# A nanobody against the twitching motility protein PilT

The target is the twitching motility protein PilT from an Actinomycetes bacterium, possibly just one domain of it.

Target sequence: MLAERLGAKVHVSAVTLAETLRGGPRDARVHSLVKSAVPHPVTPGLGRAAGELLGRTGRADAVDAIVAVTASGLGQRVRILTSDPDDLRALTAEMDGVSVVAV

Starting nanobody: EVQLVESGGGLVQTGDSLRLSCAASGSTFNIVYMAWFRQAPGKQRELVARVYDDGSIYYADFAKVRFTISRDTAKQTVYLQMSSLRPEDTAVYYCAVYRSARFYWGQGTQVTVSS

Here is the predicted structure of the unmutated complex.
């Protein structure tokens, strides 16, 4: 899951690494992408914010919530690129400057 | 419901240093991070640095060498030490708090660096 700002800067949450890396040779493509991206930690504060978002929206996907609060926390306009946009659209519906793009 | 007050801006010469301060008050529990952003005339607001609740720090590329962010958790105050200032650092500097999936912004403090 990637967040992108005008000016082509790519952002990645640490949580999405668990979804993509498997410890094998195919990981080289993921490592190459991550080298050019700005990484974001999942801190206790961010985890609490994600949990609060799930509670308010009635959603259940913690990874998507962490991505949503990470994107909202960039402080600028951002697009979340995802193959499954429905959950992220629900999570980000009230977040200014956050849009979700299906890919 | 978070109030932010910045201070420390001003007019300085190329090569000078400045220290910005920002105090947060109000509902300051569960802050995810405190941050500095800046906005030059005619440009978009951009991140300078942020410090997370666990103490981890991120700097924008332009700030990595010359700027230092720090936080006094007891005072809920964030600082930005700026060194080797250049004319391109001229901007309004904004303090920000990210809490509960929302940003809270200060009014900004002007930094002007003359050549």
């Amino acid at each position: 899951m990637l967040a992108e700002r005008l000016g082509a800067k790519v952002h990645v949450s640490a949580v999405t690494l668990a979804e993509t890396l498997r410890g094998g040779p195919r990981d080289a493509r993921v490592h190459s992408l991550v080298k050019s991206a700005v990484p974001h930690p999942v801190t206790p504060g961010l985890g609490r914010a994600a949990g609060e978002l799930l509670g308010r929206t009635g959603r259940a996907d913690a990874v998507d919530a962490i991505v949503a609060v990470t994107a909202s926390g960039l402080g600028q306009r951002v697009r979340i690129l995802t193959s499954d946009p429905d959950d992220l659209r629900a999570l980000t519906a009230e977040m200014d400057g956050v849009s979700v793009v299906a890919v | 419901e978070v109030q932010l007050v910045e201070s420390g801006g001003g007019l300085v010469q190329t090569g000078d240093s400045l220290r910005l301060s920002c105090a947060a008050s109000g509902s300051t529990f569960n802050i995810v991070y405190m941050a500095w952003f800046r906005q030059a005339p005619g440009k978009q607001r951009e991140l300078v640095a942020r410090v997370y609740d666990d103490g981890s720090i991120y700097y924008a590329d332009f700030a990595k060498v010359r700027f230092t962010i720090s936080r006094d958790t007891a005072k809920q105050t964030v600082y930005l030490q700026m060194s080797s200032l250049r004319p391109e650092d001229t901007a309004v500097y904004y303090c920000a708090v990210y809490r509960s999936a929302r940003f809270y912004w200060g009014q900004g403090t002007q930094v002007t660096v003359s050549s």

Numbering is sequential along each chain and follows no antibody scheme. The target site runs from a strand bearing Val38 and His40, through a loop with Pro41 and Thr43, into a helix carrying Gly45, Leu46, Arg48 and Glu52. A second helical stretch supplies Val69, Ser72, Gly73 and Leu74, followed by Gly75 in a loop.

All complexes here are models, and the binding outcomes are predicted from them, not measured. Each design mutates the template, meaning the best nanobody so far.

## Val32 to Ile and Asp53 to Thr

Val32 in CDR1 rests against target Gly45 and Leu46, while Asp53 in CDR2 hydrogen-bonds to target Thr43 and the Gly45 backbone. With both replaced, computed binding falls sharply, and the template stands. The model yields no reliable pose, so contacts cannot explain the loss, and neither mutation can be singled out.

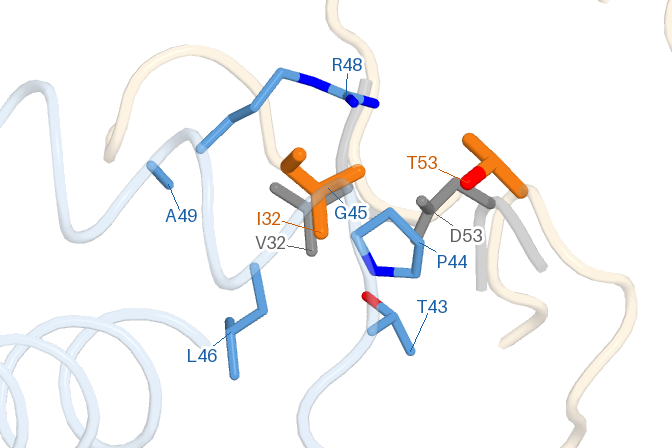
Val32 to Ile and Asp53 to Thr are overlaid on the earlier pose near target Thr43, Gly45 and Leu46, with old side chains gray, new ones orange and target residues blue. In every panel, a dashed line is a polar contact in that particular model; a bond that most other predictions lack is treated as absent in the text.

## Tyr98 to Leu

Tyr98 in CDR3 both packs against and hydrogen-bonds to target Val69, Ser72 and Gly73. The leucine design is expected to be a stronger binder and becomes the template.

Leu98 touches only target Gly73, and binder Ala101 and Phe103 lose contact with target Ser72 and Leu74, respectively. However, framework Phe37 and Trp105 now reach target Leu74 and Gly75, and binder Asn30 bonds to target Glu52. The smaller side chain may let the wider surface settle better.

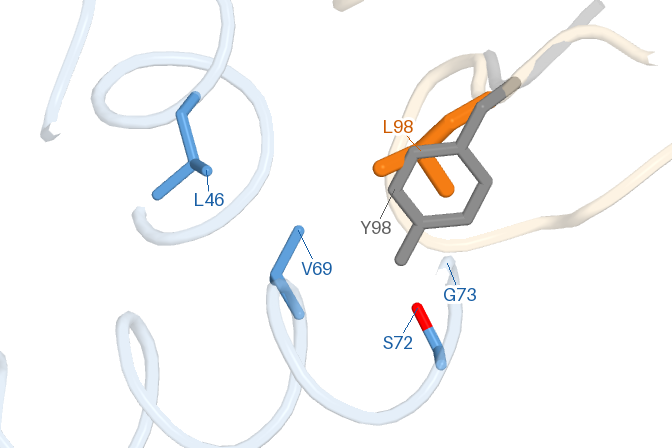
Tyr98 to Leu is shown beside target Val69, Ser72 and Gly73.

## Arg50 to Asn

Arg50 in CDR2 hydrogen-bonds to target His40. Computed binding goes down with asparagine, so arginine stays. Asn50 finds no lasting partner, and although contacts form elsewhere, including a bond from binder Tyr52 to target His40, CDR3 loses packing at target Gly73 and Gly75. The cost may lie in this wider shift.

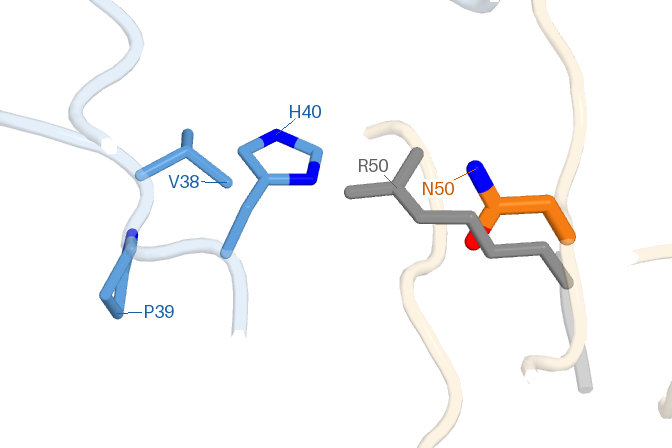
Arg50 to Asn is shown with target Val38, Pro39 and His40.

## Tyr58 to Glu

Tyr58 in CDR2 lies against target Val38. Glutamate gives a weaker predicted binder and is dropped. It only grazes target Val38, Pro39 and His40, and binder Arg50 loses its bond to His40. A carboxylate probably suits the nonpolar valine poorly and may also distract the arginine.

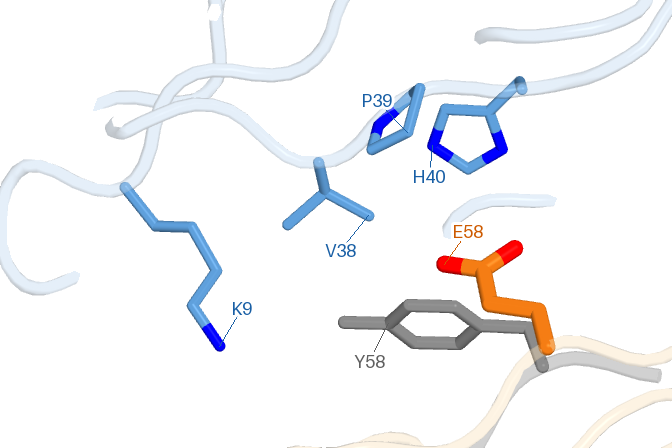
Tyr58 to Glu appears near target Lys9, Val38 and His40.

## Ser100 to Gly and Phe103 to Leu

In CDR3, Ser100 hydrogen-bonds to target Glu52 and, through its own backbone, to target Arg56. Binder Phe103 covers target Gly73 and Gly75. Computed binding goes up, and both mutations enter the template.

Gly100 makes little contact, Leu103 still meets target Gly73, and the backbone of binder Ala101 regains its bond to target Ser72. A slimmer, more flexible loop may fit better, although the two contributions cannot be separated.

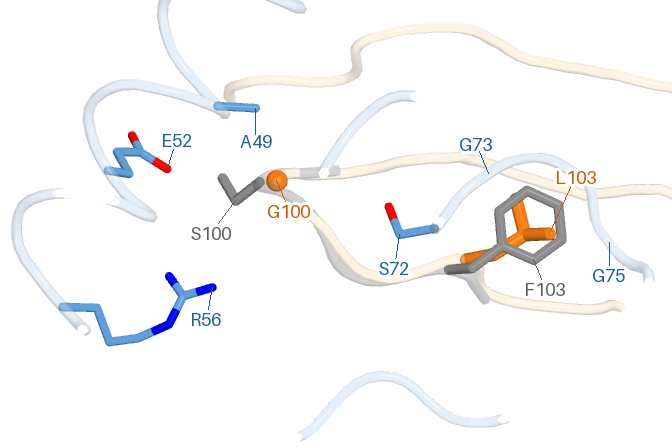
Ser100 to Gly and Phe103 to Leu are shown with target Glu52, Arg56, Ser72, Gly73 and Gly75.

## Tyr58 to His

Binder Tyr58 still leans on target Val38. Histidine leaves computed binding about level, and the template keeps tyrosine. His58 merely brushes the valine, which suggests that glutamate's earlier cost involves more than lost packing.

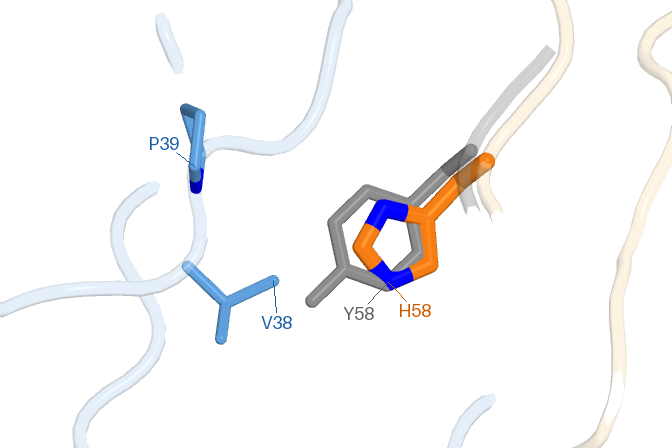
Tyr58 to His appears beside target Val38 and Pro39.

## Asp54 to Tyr and Gly100 to Asn

Asp54 in CDR2 touches target Thr43, while Gly100 in CDR3 skims target Ala49, Glu52 and Val69. This design is expected to bind about as well as the template and is not adopted. Tyr54 meets target Pro44 and Asn100 meets target Glu52, with no evident net benefit.

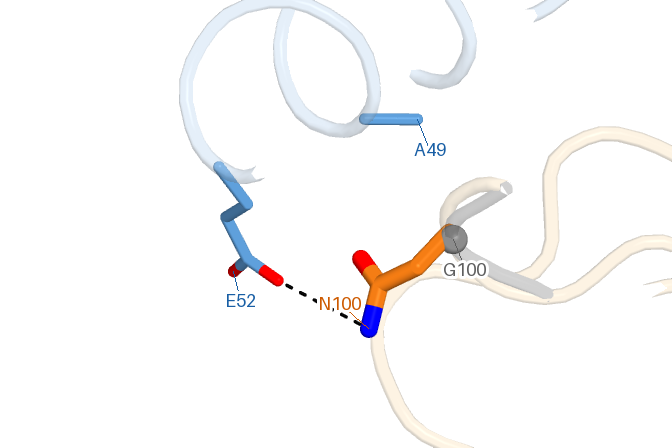
Gly100 to Asn is shown with target Ala49 and Glu52.

## Val32 to Trp and Tyr33 to Gln

Binder Val32 contacts target Gly45 and Leu46. Its CDR1 neighbor Tyr33 lies against target Gly73 and bonds to that residue's backbone. Computed binding is essentially unchanged, and neither mutation is kept. Trp32 and binder Ala101 gain contact with target Val69, while Gln33 scarcely reaches target Gly73. The mutations may each be neutral, or they may cancel.

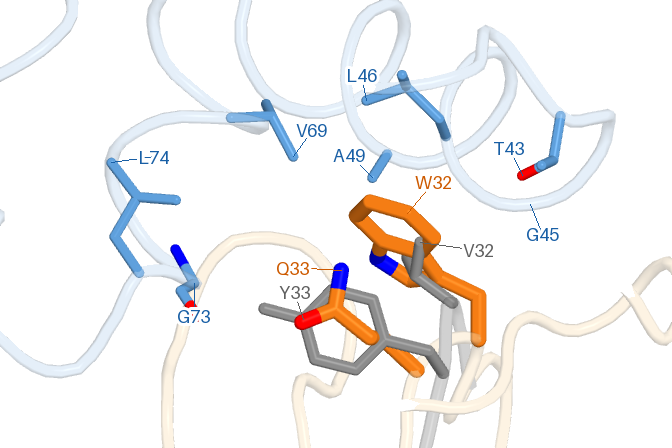
Val32 to Trp and Tyr33 to Gln appear with target Gly45, Leu46, Val69 and Gly73.

## Tyr33 to Thr

Here binder Tyr33, with its packing and hydrogen bond at target Gly73, changes alone. Computed binding rises, and threonine joins the template. Thr33 has no persistent target contact, but binder Asn30 now sits against target Gly45 and bonds to its backbone and to target Arg48. Removing the ring plausibly lets CDR1 settle onto this helix.

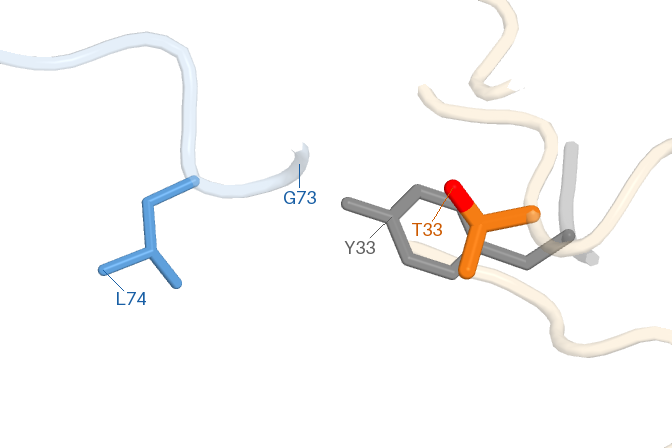
Tyr33 to Thr is shown near target Gly73 and Leu74.

## Tyr52 to Leu

Tyr52 in CDR2 hydrogen-bonds to target His40 and lies across target Pro41 and Thr43. The leucine design is expected to be a weaker binder and is set aside. Leu52 preserves the packing but cannot form the hydrogen bond, a loss that new contacts elsewhere apparently fail to repay.

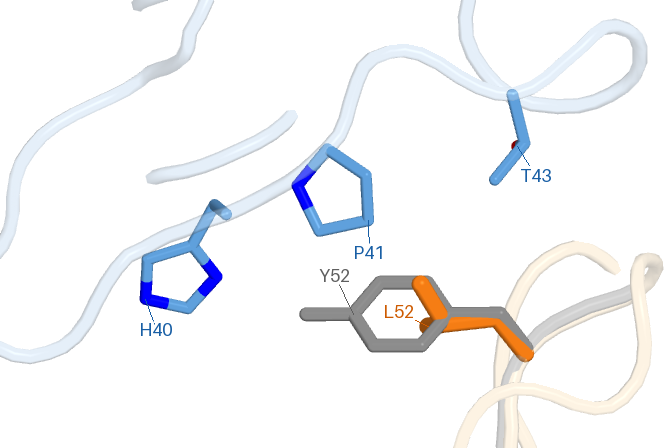
Tyr52 to Leu appears with target His40, Pro41 and Thr43.

## Asp53 to Leu

Binder Asp53 bonds to target Thr43 and the Gly45 backbone, at the start of a helix. Leucine lowers computed binding, so aspartate remains. Leu53 holds no stable contact, and binder Asn30 lets go of target Gly45. A helix's first turn exposes backbone NH groups, which a hydrocarbon side chain probably leaves unsatisfied.

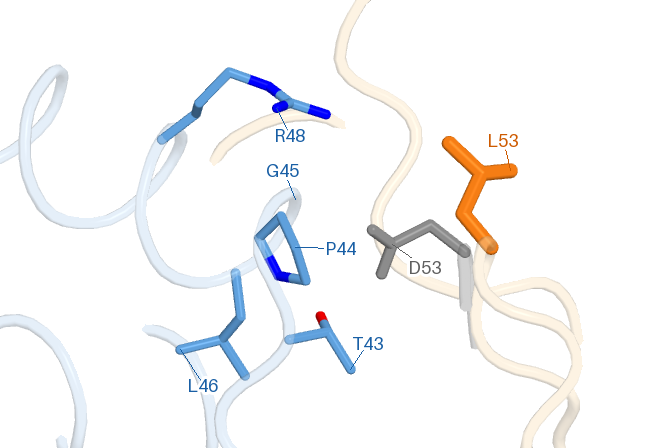
Asp53 to Leu is shown beside target Thr43, Pro44 and Gly45.

## Val32 to Phe

Binder Val32 sits on target Gly45 and Leu46. With phenylalanine, computed binding goes down, and valine is retained. The ring additionally reaches target Ala49 and Val69, but binder Asn30 loses its hold on target Gly45. Bulk may displace CDR1, a cost that the accompanying removal of Tyr33 could have masked in the tryptophan design.

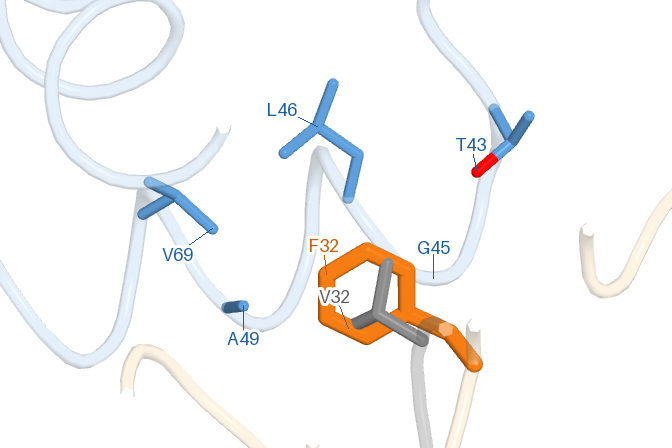
Val32 to Phe appears among target Gly45, Leu46, Ala49 and Val69.

## Asp53 to Ala

Alanine replaces the binder aspartate that bonds to target Thr43 and Gly45. The design is expected to be a far weaker binder and is discarded. No dependable pose emerges, so the loss of those bonds is only a likely explanation.

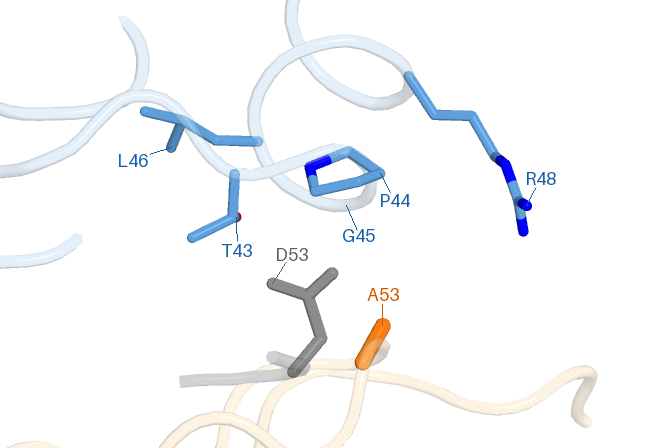
Asp53 to Ala is shown near target Thr43, Pro44 and Gly45.

## Asp53 to Asn

Binder Asp53, the partner of target Thr43 and Gly45, becomes an amide of similar shape. Computed binding declines, leaving the template unchanged. Asn53 keeps both hydrogen bonds, while binder Asn30 trades target Gly45 for added contact with target Arg48 and Glu52. The negative charge itself probably matters, as it would complement the partially positive start of the helix.

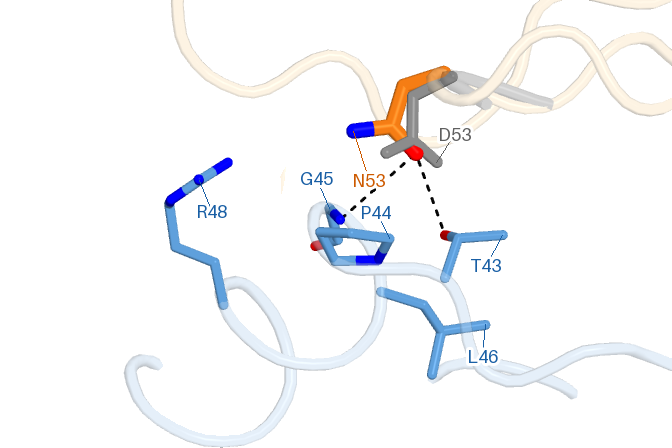
Asp53 to Asn appears with target Thr43, Gly45 and Arg48.

## Arg50 to Asn in the current template

Binder Arg50 now only skirts target His40, Gly73 and Leu74. This time asparagine makes little difference to computed binding, and it is not carried forward. Asn50 is equally peripheral. Binder Gln44 and Tyr58 gain contact with target Arg77 and His11, respectively, while binder Arg45 loses its bond to the target Gly75 backbone. With its His40 bond already gone, Arg50 presumably has less to contribute.

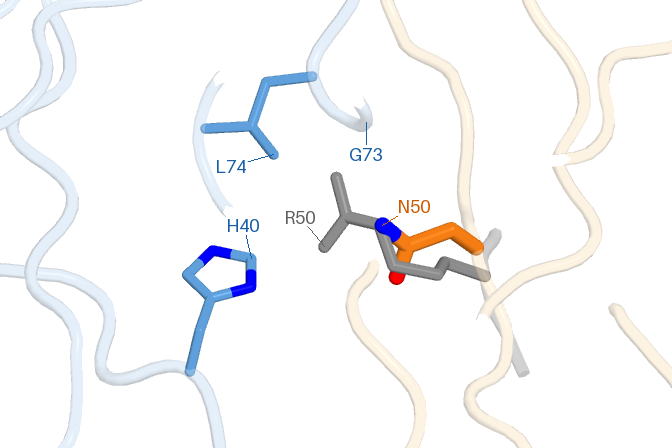
Arg50 to Asn is shown with target His40, Gly73 and Leu74.

## Asp53 to Met and Gly100 to Glu

Binder Asp53 bonds to target Thr43 and Gly45, and binder Gly100 lightly touches target Ala49 and Val69. The pair lowers computed binding and is not kept. Met53 lacks a consistent partner, binder Asn30 loses packing against target Gly45, and Glu100 presses its negative charge close to target Glu52. Either lost bonds or repulsion could be responsible.

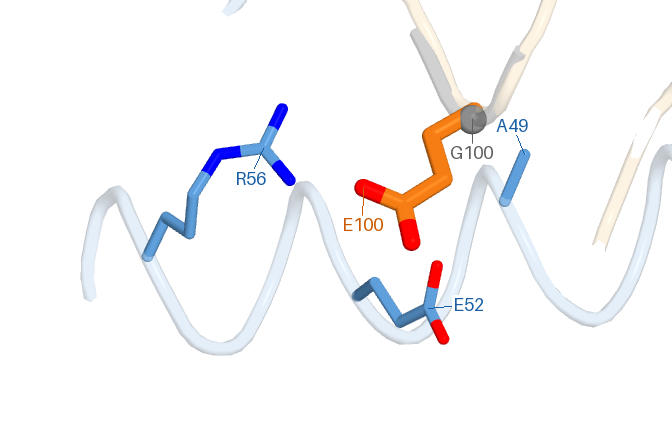
Gly100 to Glu appears beside target Ala49, Glu52 and Arg56.

## The resulting nanobody

The best design combines Tyr33 to Thr, Tyr98 to Leu, Ser100 to Gly and Phe103 to Leu. It is expected to be a far stronger binder than the starting nanobody, and its interface is modeled with confidence.

Final sequence: EVQLVESGGGLVQTGDSLRLSCAASGSTFNIVTMAWFRQAPGKQRELVARVYDDGSIYYADFAKVRFTISRDTAKQTVYLQMSSLRPEDTAVYYCAVLRGARLYWGQGTQVTVSS

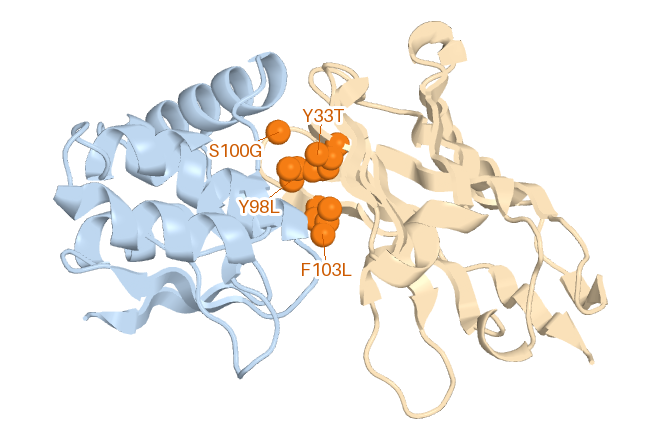
The whole complex shows the target in pale blue and the binder in pale orange, with side chains that differ from the start as orange spheres.

## What this target wants from a binder

The predictions favor polar anchors in CDR2: aspartate at binder position 53 for target Thr43 and Gly45, and tyrosine at 52 for target His40. Position 58, facing target Val38, accepts tyrosine or histidine, while the value of binder Arg50 depends on the template.

In CDR1, they favor compact Val32 and Thr33, with Asn30 bonding to target Gly45 and Arg48. In CDR3, they favor leucine at 98 and, tested as a pair, glycine at 100 with leucine at 103. Both leucines cover target Gly73, the binder's Ala101 backbone bonds to target Ser72, and framework Phe37, Arg45 and Trp105 engage the target around Leu74 and Gly75.

The models argue against replacing binder Asp53, even with asparagine, and against leucine at 52, phenylalanine at 32, and glutamate at 58 or possibly 100. On this surface, a smaller side chain can raise predicted binding while making fewer contacts itself, apparently by letting other residues reach the target.